# Shaping a Minibinder Interface Against a Bacterial Aminopeptidase

The target was an aminopeptidase from Gammaproteobacteria: MRKDKQKVIGEPMSDEQVAAFLNARPYADESVEQHILTRAYRGLRIEDFERFLVMFKAEGYDLNATDREGKTFLDTVRQHSRGEEYVAALEAAGAR

The starting design was a minibinder of 94 residues: GEEYDEELSEEDQEEIFEIFDEMIQEAISNPKEKEKVIKKKIKKLKKKGFSKEEIQDQKRQYFSSNFSKIMALFEGNEKLYDLFDDLFWFFVAQ

Predicted structure:
Amino acid sequence: MRKDKQKVIGEPMSDEQVAAFLNARPYADESVEQHILTRAYRGLRIEDFERFLVMFKAEGYDLNATDREGKTFLDTVRQHSRGEEYVAALEAAGAR
Amino acid sequence: GEEYDEELSEEDQEEIFEIFDEMIQEAISNPKEKEKVIKKKIKKLKKKGFSKEEIQDQKRQYFSSNFSKIMALFEGNEKLYDLFDDLFWFFVAQ
């Protein structure tokens, strides 16, 4: 029998919680920007991702940093189905 | 628009979140079997009819709604979290 039938849906993350994604670090030979962007993309809803991108740029990270194959993060997201909102957010933030 | 863009019901979300709860706790409790646990739970979601995209979107919502709880379960072990995240996305994408 369940006593708690409903979780809070869509509750926004705090600025502190969103900013914590900036601290993600690869332990392998990987671009720091690519790693941070990947974790944020996978873990944040679009509204929080938009706030994350403002923070990412304010820290001086390069949105257009490339992976080992020369691809930007935007190139990667464009290949995903239903990624249009994230593509739009990246483009609005200045990604190429 | 596409028909598959229909919003999930609150009961569908609750069901998915329950499976995510089980996935994380079982993977942490059974570290030698974590890959098998994650694969099994994602297969269960797909058999229930949830699309790859729905599972991915719901994972984001689940982590947003439960961020403090999930981070506490991983106890700040970023490598363990990263491995879980990599396995999750790998099996969803299959």

The site combined a loop around target I9 and E11, a largely nonpolar patch at target M13 and F21, and a basic stretch containing target R39, R42 and R45. Target Y27, S81, R82 and Y86 also took part. The binder faced this surface mainly through helices 3 and 4, with a small contribution from helix 1.

All structures and outcomes here were computed predictions, and binding was never measured. Each variant was made from the current lead, initially the starting design, and compared with it. Replacements, always in the binder, came in pairs, so their separate effects could only be inferred.

## Helices 3 and 4 against the basic stretch

The first variant assessed carried F to N at position 63 and E to D at position 78, and it was predicted to perform like the current lead. On helix 3, binder F63 had only grazed target G43, whereas asparagine hydrogen-bonded to its backbone. On helix 4, the shorter aspartate lost binder E78's faint contact with target N23 and A24.

The binder also shifted, losing its K59 hydrogen bond and D85 packing with target R42. Gains and losses may have cancelled, and the starting design was kept.

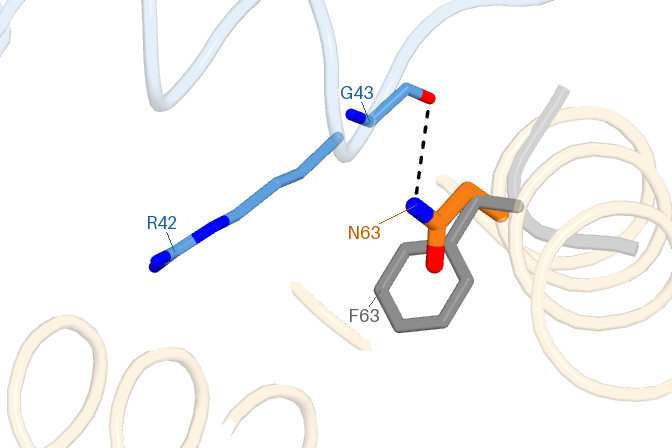
F to N at position 63 beside target R42 and G43, with the old side chain gray, the new one orange and target residues blue. These views use one predicted model apiece and draw its polar contacts as dashes; a bond that most other predictions lack is treated as absent in the text.

The variant with E to L at position 53 and D to Q at position 85 behaved in the model as a severely compromised binder. Binder E53 had hydrogen-bonded to target S81 and rested against target R82, while binder D85 had formed salt bridges with target R39 and R42. The variant could not be placed reliably. Leucine has no polar group and glutamine no charge, so either replacement could have been responsible.

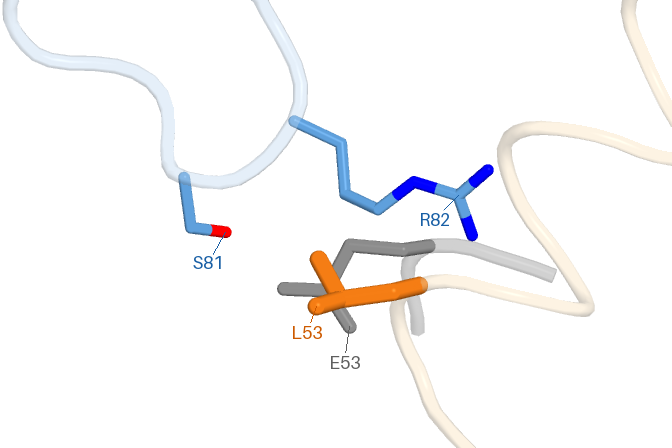
E to L at position 53, near target S81 and R82.

Swapping E to P at position 14 and D to G at position 21 left predicted binding about level with the current lead. Neither helix 1 position held a steady target contact before or after, although binder S64 traded its hydrogen bonds for one to the backbone of target R45. Proline and glycine generally destabilize helices, but no clear cost appeared here. The pair was not carried forward.

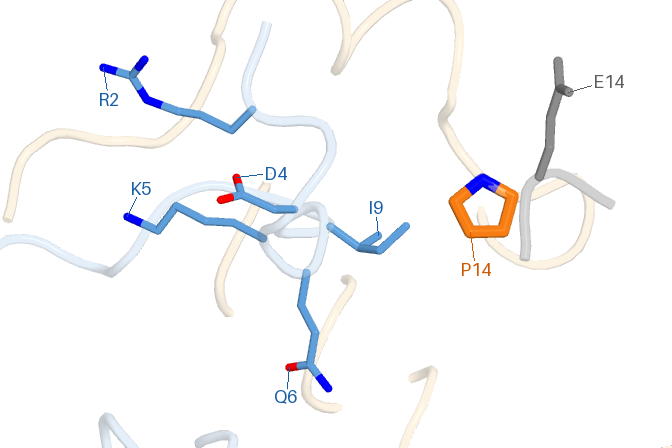
E to P at position 14, with target K5, Q6 and I9.

Compared with the current lead, D to T at position 82 with D to R at position 85 produced far looser predicted binding. Both binder aspartates had formed salt bridges with target R39, and D85 also with target R42. No dependable arrangement emerged, plausibly because helix 4 had lost negative charge and now presented an arginine to other arginines.

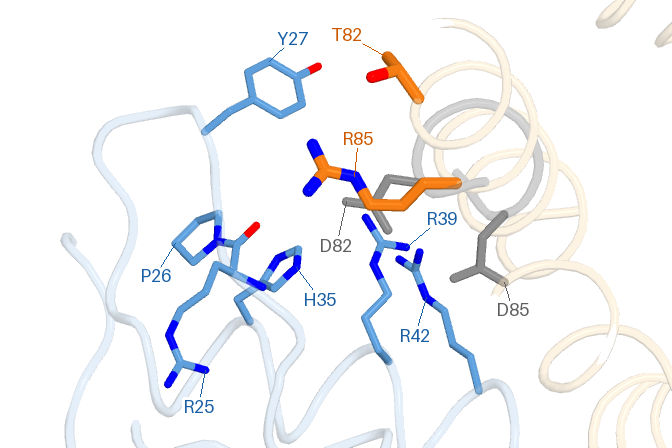
D to T at position 82 and D to R at position 85, overlaid on the earlier pose near target H35, R39 and R42.

With R to K at position 60 and D to E at position 85, the binder was expected to bind far less avidly. Binder R60 had hydrogen-bonded to target Y86 and the backbone of target Y41, while lying against target G43, L44 and R45. Although both charges were preserved, the variant's placement became uncertain. Lysine lacks arginine's flat, branched hydrogen-bonding group, and glutamate may have been too long for the salt bridges of binder D85.

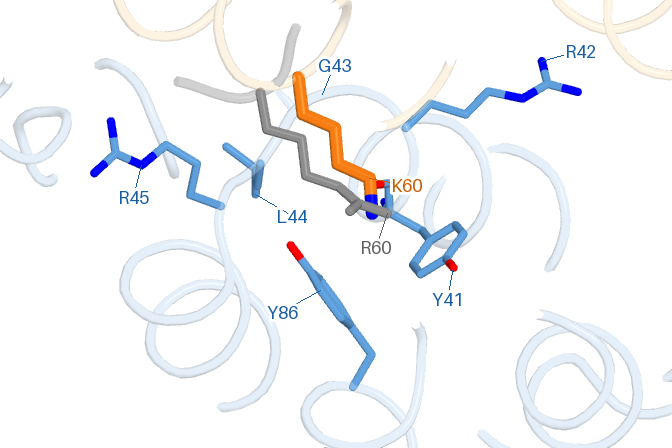
R to K at position 60, among target Y41 through R45 and Y86.

The model indicated that R to H at position 60 with S to D at position 65 greatly weakened the interface. Binder S65 had only brushed target I9 and G10, and the new contacts could not be resolved. Histidine was probably too short to reproduce the network around binder R60, though the added aspartate may also have hurt.

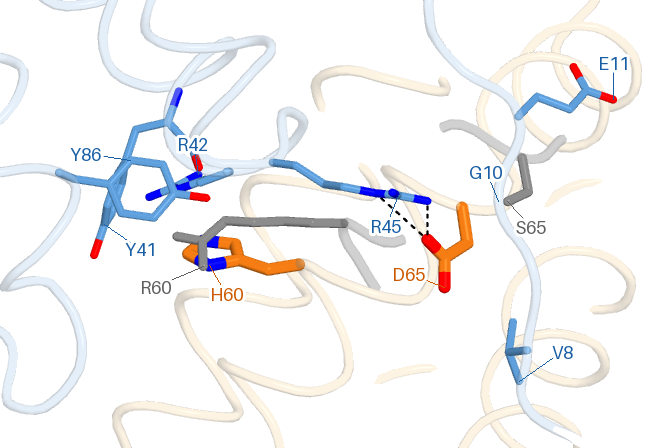
R to H at position 60 and S to D at position 65, with target G10, E11, Y41, R45 and Y86.

When E to K at position 18 and K to F at position 59 were assessed, the binder was predicted to fall far short of the current lead. Position 18 made no steady target contact in either form. Binder K59 had hydrogen-bonded to the backbone of target R42, whereas phenylalanine, with no side-chain donor, scarcely reached that residue.

In the shifted complex, binder F63 gained packing with target F21 and G43, binder R60 lost its packing with target G43, and the backbone of binder D82 hydrogen-bonded to target R39. The new contacts evidently did not compensate.

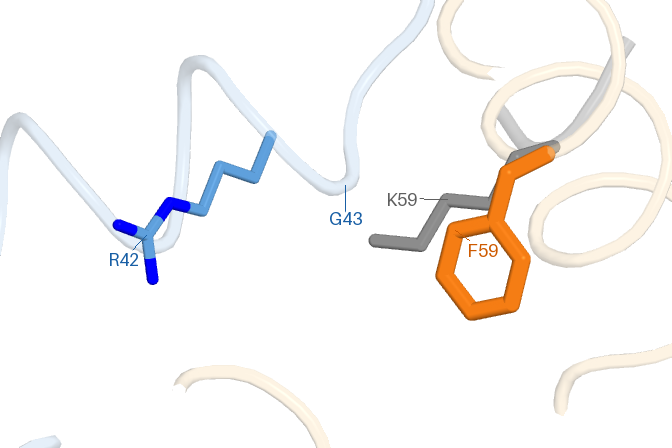
K to F at position 59, beside target R42 and G43.

## Helix 1 and the middle of the site

The variant with D to N at position 5 and F to A at position 17 behaved as a compromised binder in the prediction. Neither original residue had a steady target contact; afterwards, binder N5 lightly touched target R82 and binder A17 still had none. Elsewhere, binder R60 lost packing with target G43 and R45, and binder S64 lost its hydrogen bond to target R45. The phenylalanine may have supported the binding face indirectly.

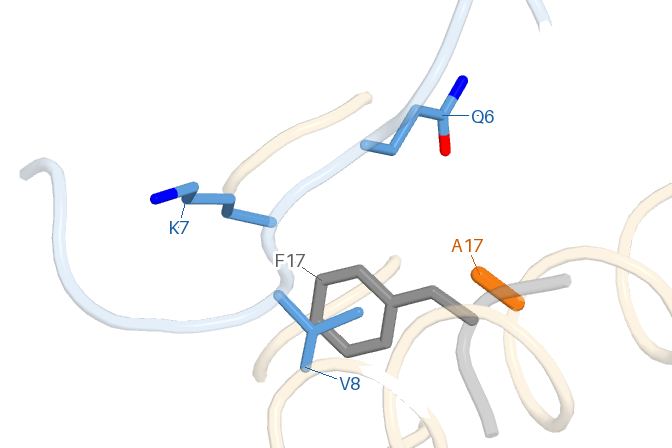
F to A at position 17, with target Q6, K7 and V8.

After swapping R to L at position 60 and F to G at position 67, the design ended up a much weaker predicted binder. Binder F67 had covered target M13, Q17 and F21. Glycine removed that ring, and leucine could not supply the hydrogen bonds of binder R60. Either loss might explain why no convincing complex was found.

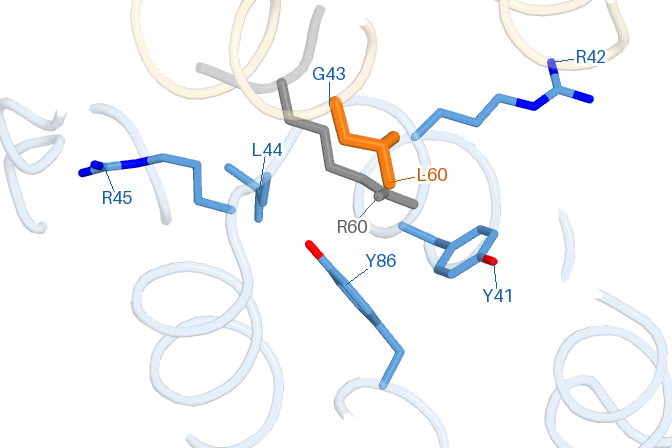
R to L at position 60, overlaid on the earlier pose among target Y41 through R45 and Y86.

Relative to the current lead, E to Q at position 10 with R to Y at position 60 gave much looser computed binding. Binder E10 had held no steady target contact, which cast more suspicion on position 60. The variant's placement was unreliable, but a rigid, neutral tyrosine seemed unlikely to bridge target Y41 and Y86 as arginine had.

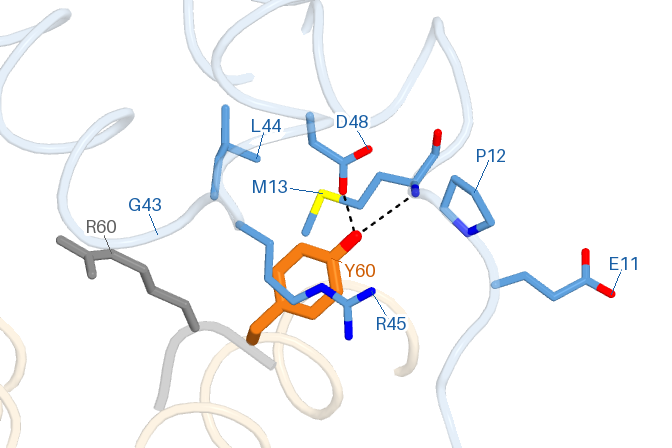
R to Y at position 60, with target M13, G43, L44, R45 and D48.

With S to N at position 65 and D to R at position 82, the model suggested far less avid binding. It offered no trustworthy new contacts. Binder S65 had been marginal at the interface, whereas binder D82 had paired with target R39. Reversing that charge probably turned attraction into repulsion, although a cost from the asparagine could not be excluded.

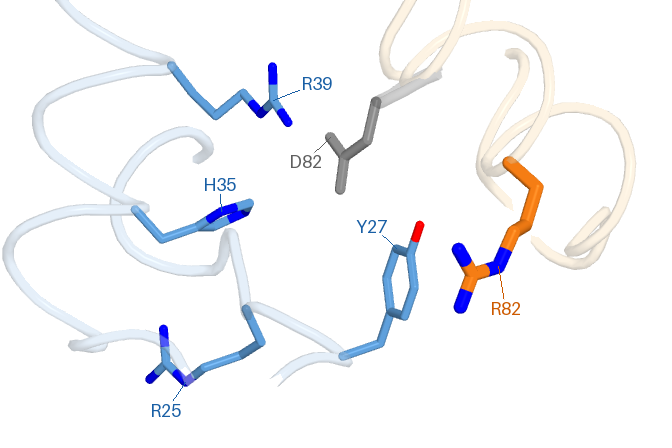
D to R at position 82, overlaid on the earlier pose near target R25, Y27, H35 and R39.

## The ends of helix 3 and the neighboring contacts

According to the model, E to Q at position 53 with N to W at position 66 sharply weakened the interface. Binder N66 had made no steady target contact, and the variant lacked a well-defined binding mode. Glutamine could in principle still hydrogen-bond to target S81, so lost negative charge near target R82, or the bulk of tryptophan, offered possible explanations.

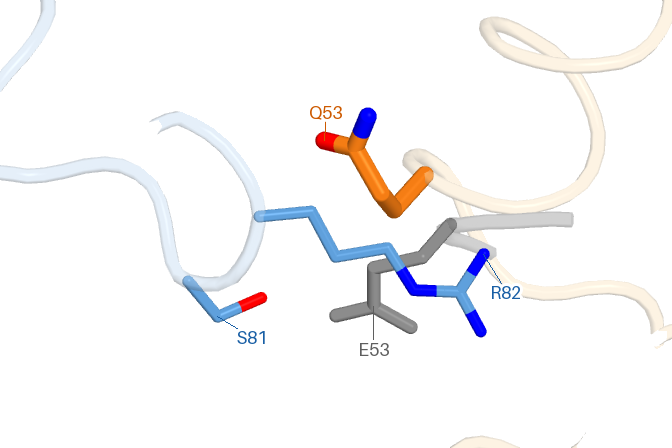
E to Q at position 53, beside target S81 and R82.

Assessed with S to A at position 65 and S to N at position 68, the binder was predicted to outperform the current lead. Alanine gave up the serine's slight contact with target I9 and G10. Binder S68 had hardly reached target Q17, but the longer asparagine hydrogen-bonded to it. That bond and alanine's preference for helices may each have helped. This variant became the current lead, and both replacements were carried forward.

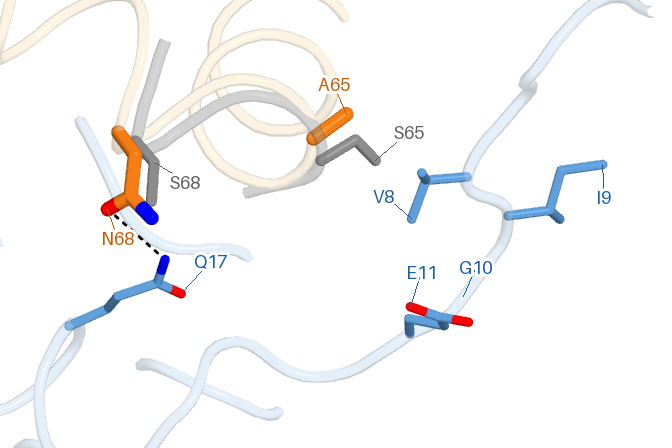
S to A at position 65 and S to N at position 68, with target I9, G10 and Q17.

The variant with Q to Y at position 13 and R to Y at position 60 behaved as a badly impaired binder in the calculation. In the current lead, binder Q13 only skimmed target K7, while binder R60 retained its network around target Y41 and Y86. Tyrosine at position 60 had now accompanied an unresolved complex with different partners, strengthening the inference that the arginine mattered.

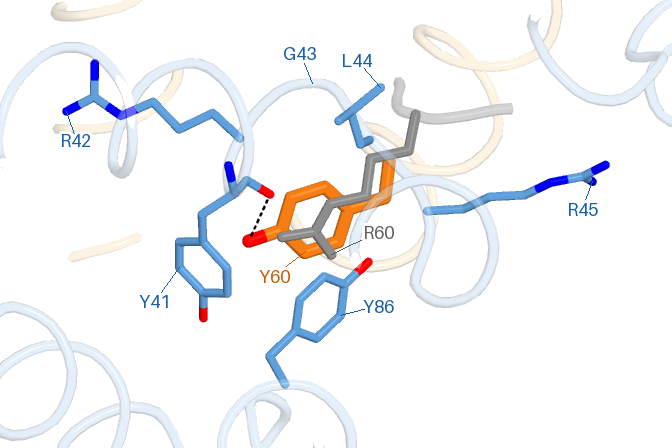
R to Y at position 60, among target Y41 through R45 and Y86.

Swapping F to E at position 63 and K to R at position 79 yielded a far weaker predicted binder. Binder F63 had lightly touched target G43, and binder K79 had engaged target Y27 through packing and a backbone hydrogen bond. Neither new residue could be located reliably against the target. Partly burying a charge at position 63 may have been costly, or arginine may have fitted poorly beside target Y27.

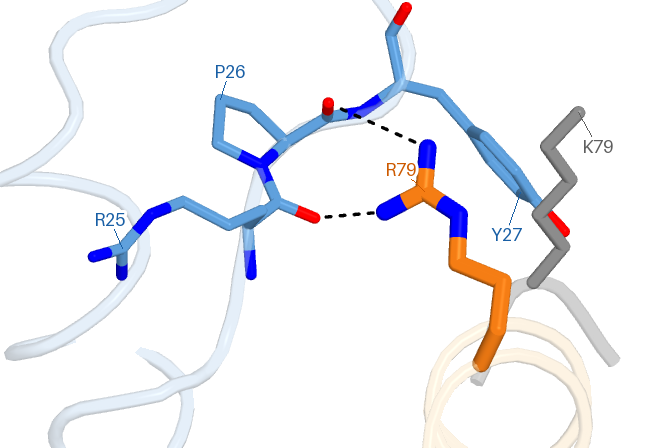
K to R at position 79, near target R25, P26 and Y27.

Set against the current lead, Q to F at position 13 with D to A at position 85 produced much looser modelled binding. No clear binding geometry remained. Binder Q13 had offered only its faint contact with target K7, so the likelier cause was the loss of the carboxylate that paired with target R39 and R42.

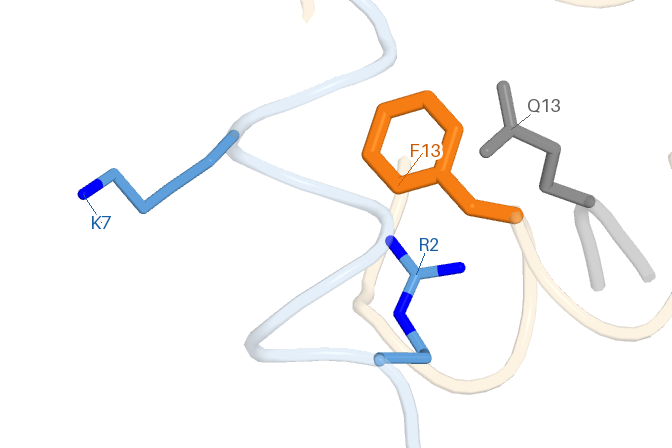
Q to F at position 13, with target R2 and K7.

With S to Q at position 64 and A to W at position 65, the binder was predicted to hold the target far less avidly. Binder S64 had nestled against target M13 and R45, hydrogen-bonding to the latter, while binder A65 had no steady contact. Enlarging both may have crowded helix 3 away from the target, although the complex was too uncertain to show this.

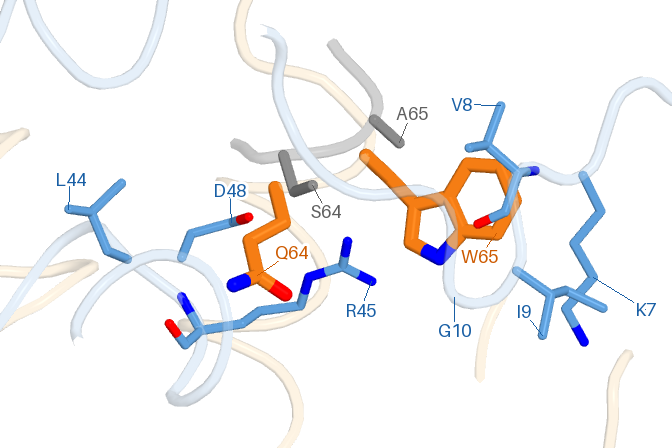
S to Q at position 64 and A to W at position 65, overlaid on the earlier pose near target I9, G10, L44 and R45.

## The surface around target F21 and Y27

The model indicated that G to S at position 1 with E to G at position 78 strengthened the interface. Position 1 had no steady target contact in either form. Binder E78 had made glancing contacts with target N23, A24, R25 and Y27, and glycine kept none of them. These contacts did not explain the gain. Both replacements were retained in the new current lead.

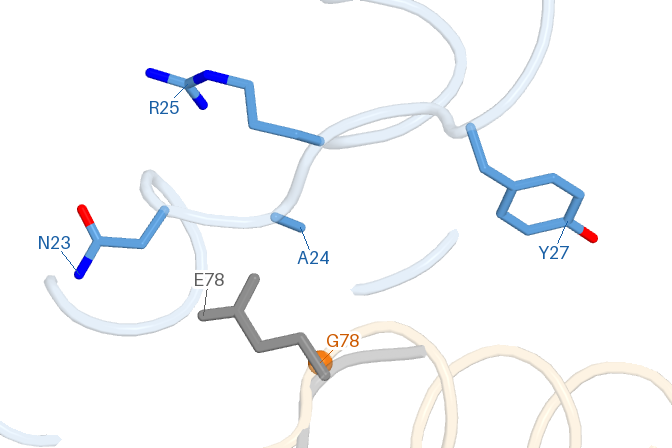
E to G at position 78, with target N23, A24, R25 and Y27.

On assessment of K to E at position 32 and F to R at position 63, the binder was predicted to underperform the current lead by a wide margin. Binder K32 lay in a loop without steady target contact, binder F63 just reached target G43, and the variant could not be positioned with confidence. Since a variant with neutral asparagine at position 63 had been tolerated, while those with glutamate or arginine had not, charge there may have been the problem.

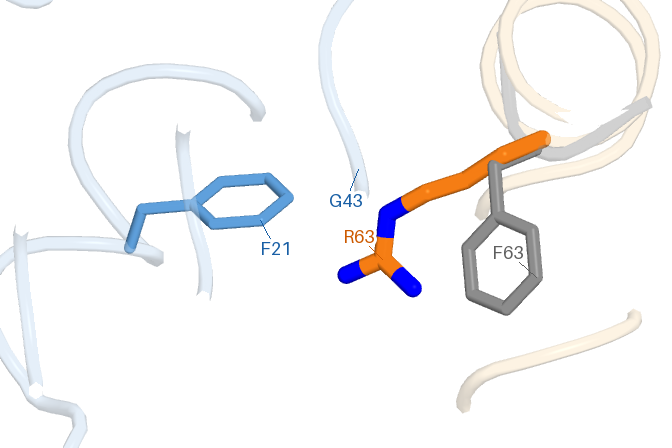
F to R at position 63, near target F21 and G43.

## What the target wanted from a binder

The best design carried G to S at position 1, S to A at position 65, S to N at position 68 and E to G at position 78. It was predicted to bind better than the starting design, through a confidently modelled interface.

Its sequence was: SEEYDEELSEEDQEEIFEIFDEMIQEAISNPKEKEKVIKKKIKKLKKKGFSKEEIQDQKRQYFSANFNKIMALFEGNGKLYDLFDDLFWFFVAQ

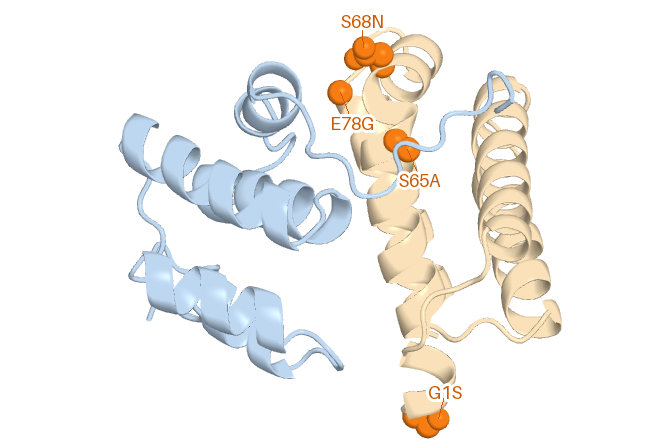
The whole final complex, with the target pale blue, the binder pale orange and side chains that differ from the start as orange spheres.

The predictions favored an acidic face on helix 4, with binder D82, D85 and D86 paired with target R39, and the latter two also with target R42. Beside them, binder W89 laid its aromatic ring against target Y41 and R42, and the long side chain of binder K79 met target Y27.

On helix 3, they favored arginine at position 60 to span target Y41 and Y86, a small polar residue at 64 beside target R45, and an aromatic ring at 67 over target M13 and F21. Binder E53, K59 and N68 supplied hydrogen bonds to target S81, R42 and Q17, respectively. Small residues at positions 65 and 78 accompanied the gains, and binder Q13 and F17 ended up against target I9.

With the caution that no replacement was tested alone, the predictions argued against removing or reversing the charges at binder positions 53, 82 and 85, putting an aromatic ring at 59, adding charge at 63, or adding bulk at 64 through 66. Even preserving charge at positions 60 and 85 was not enough, which suggested that side-chain length and shape mattered as well.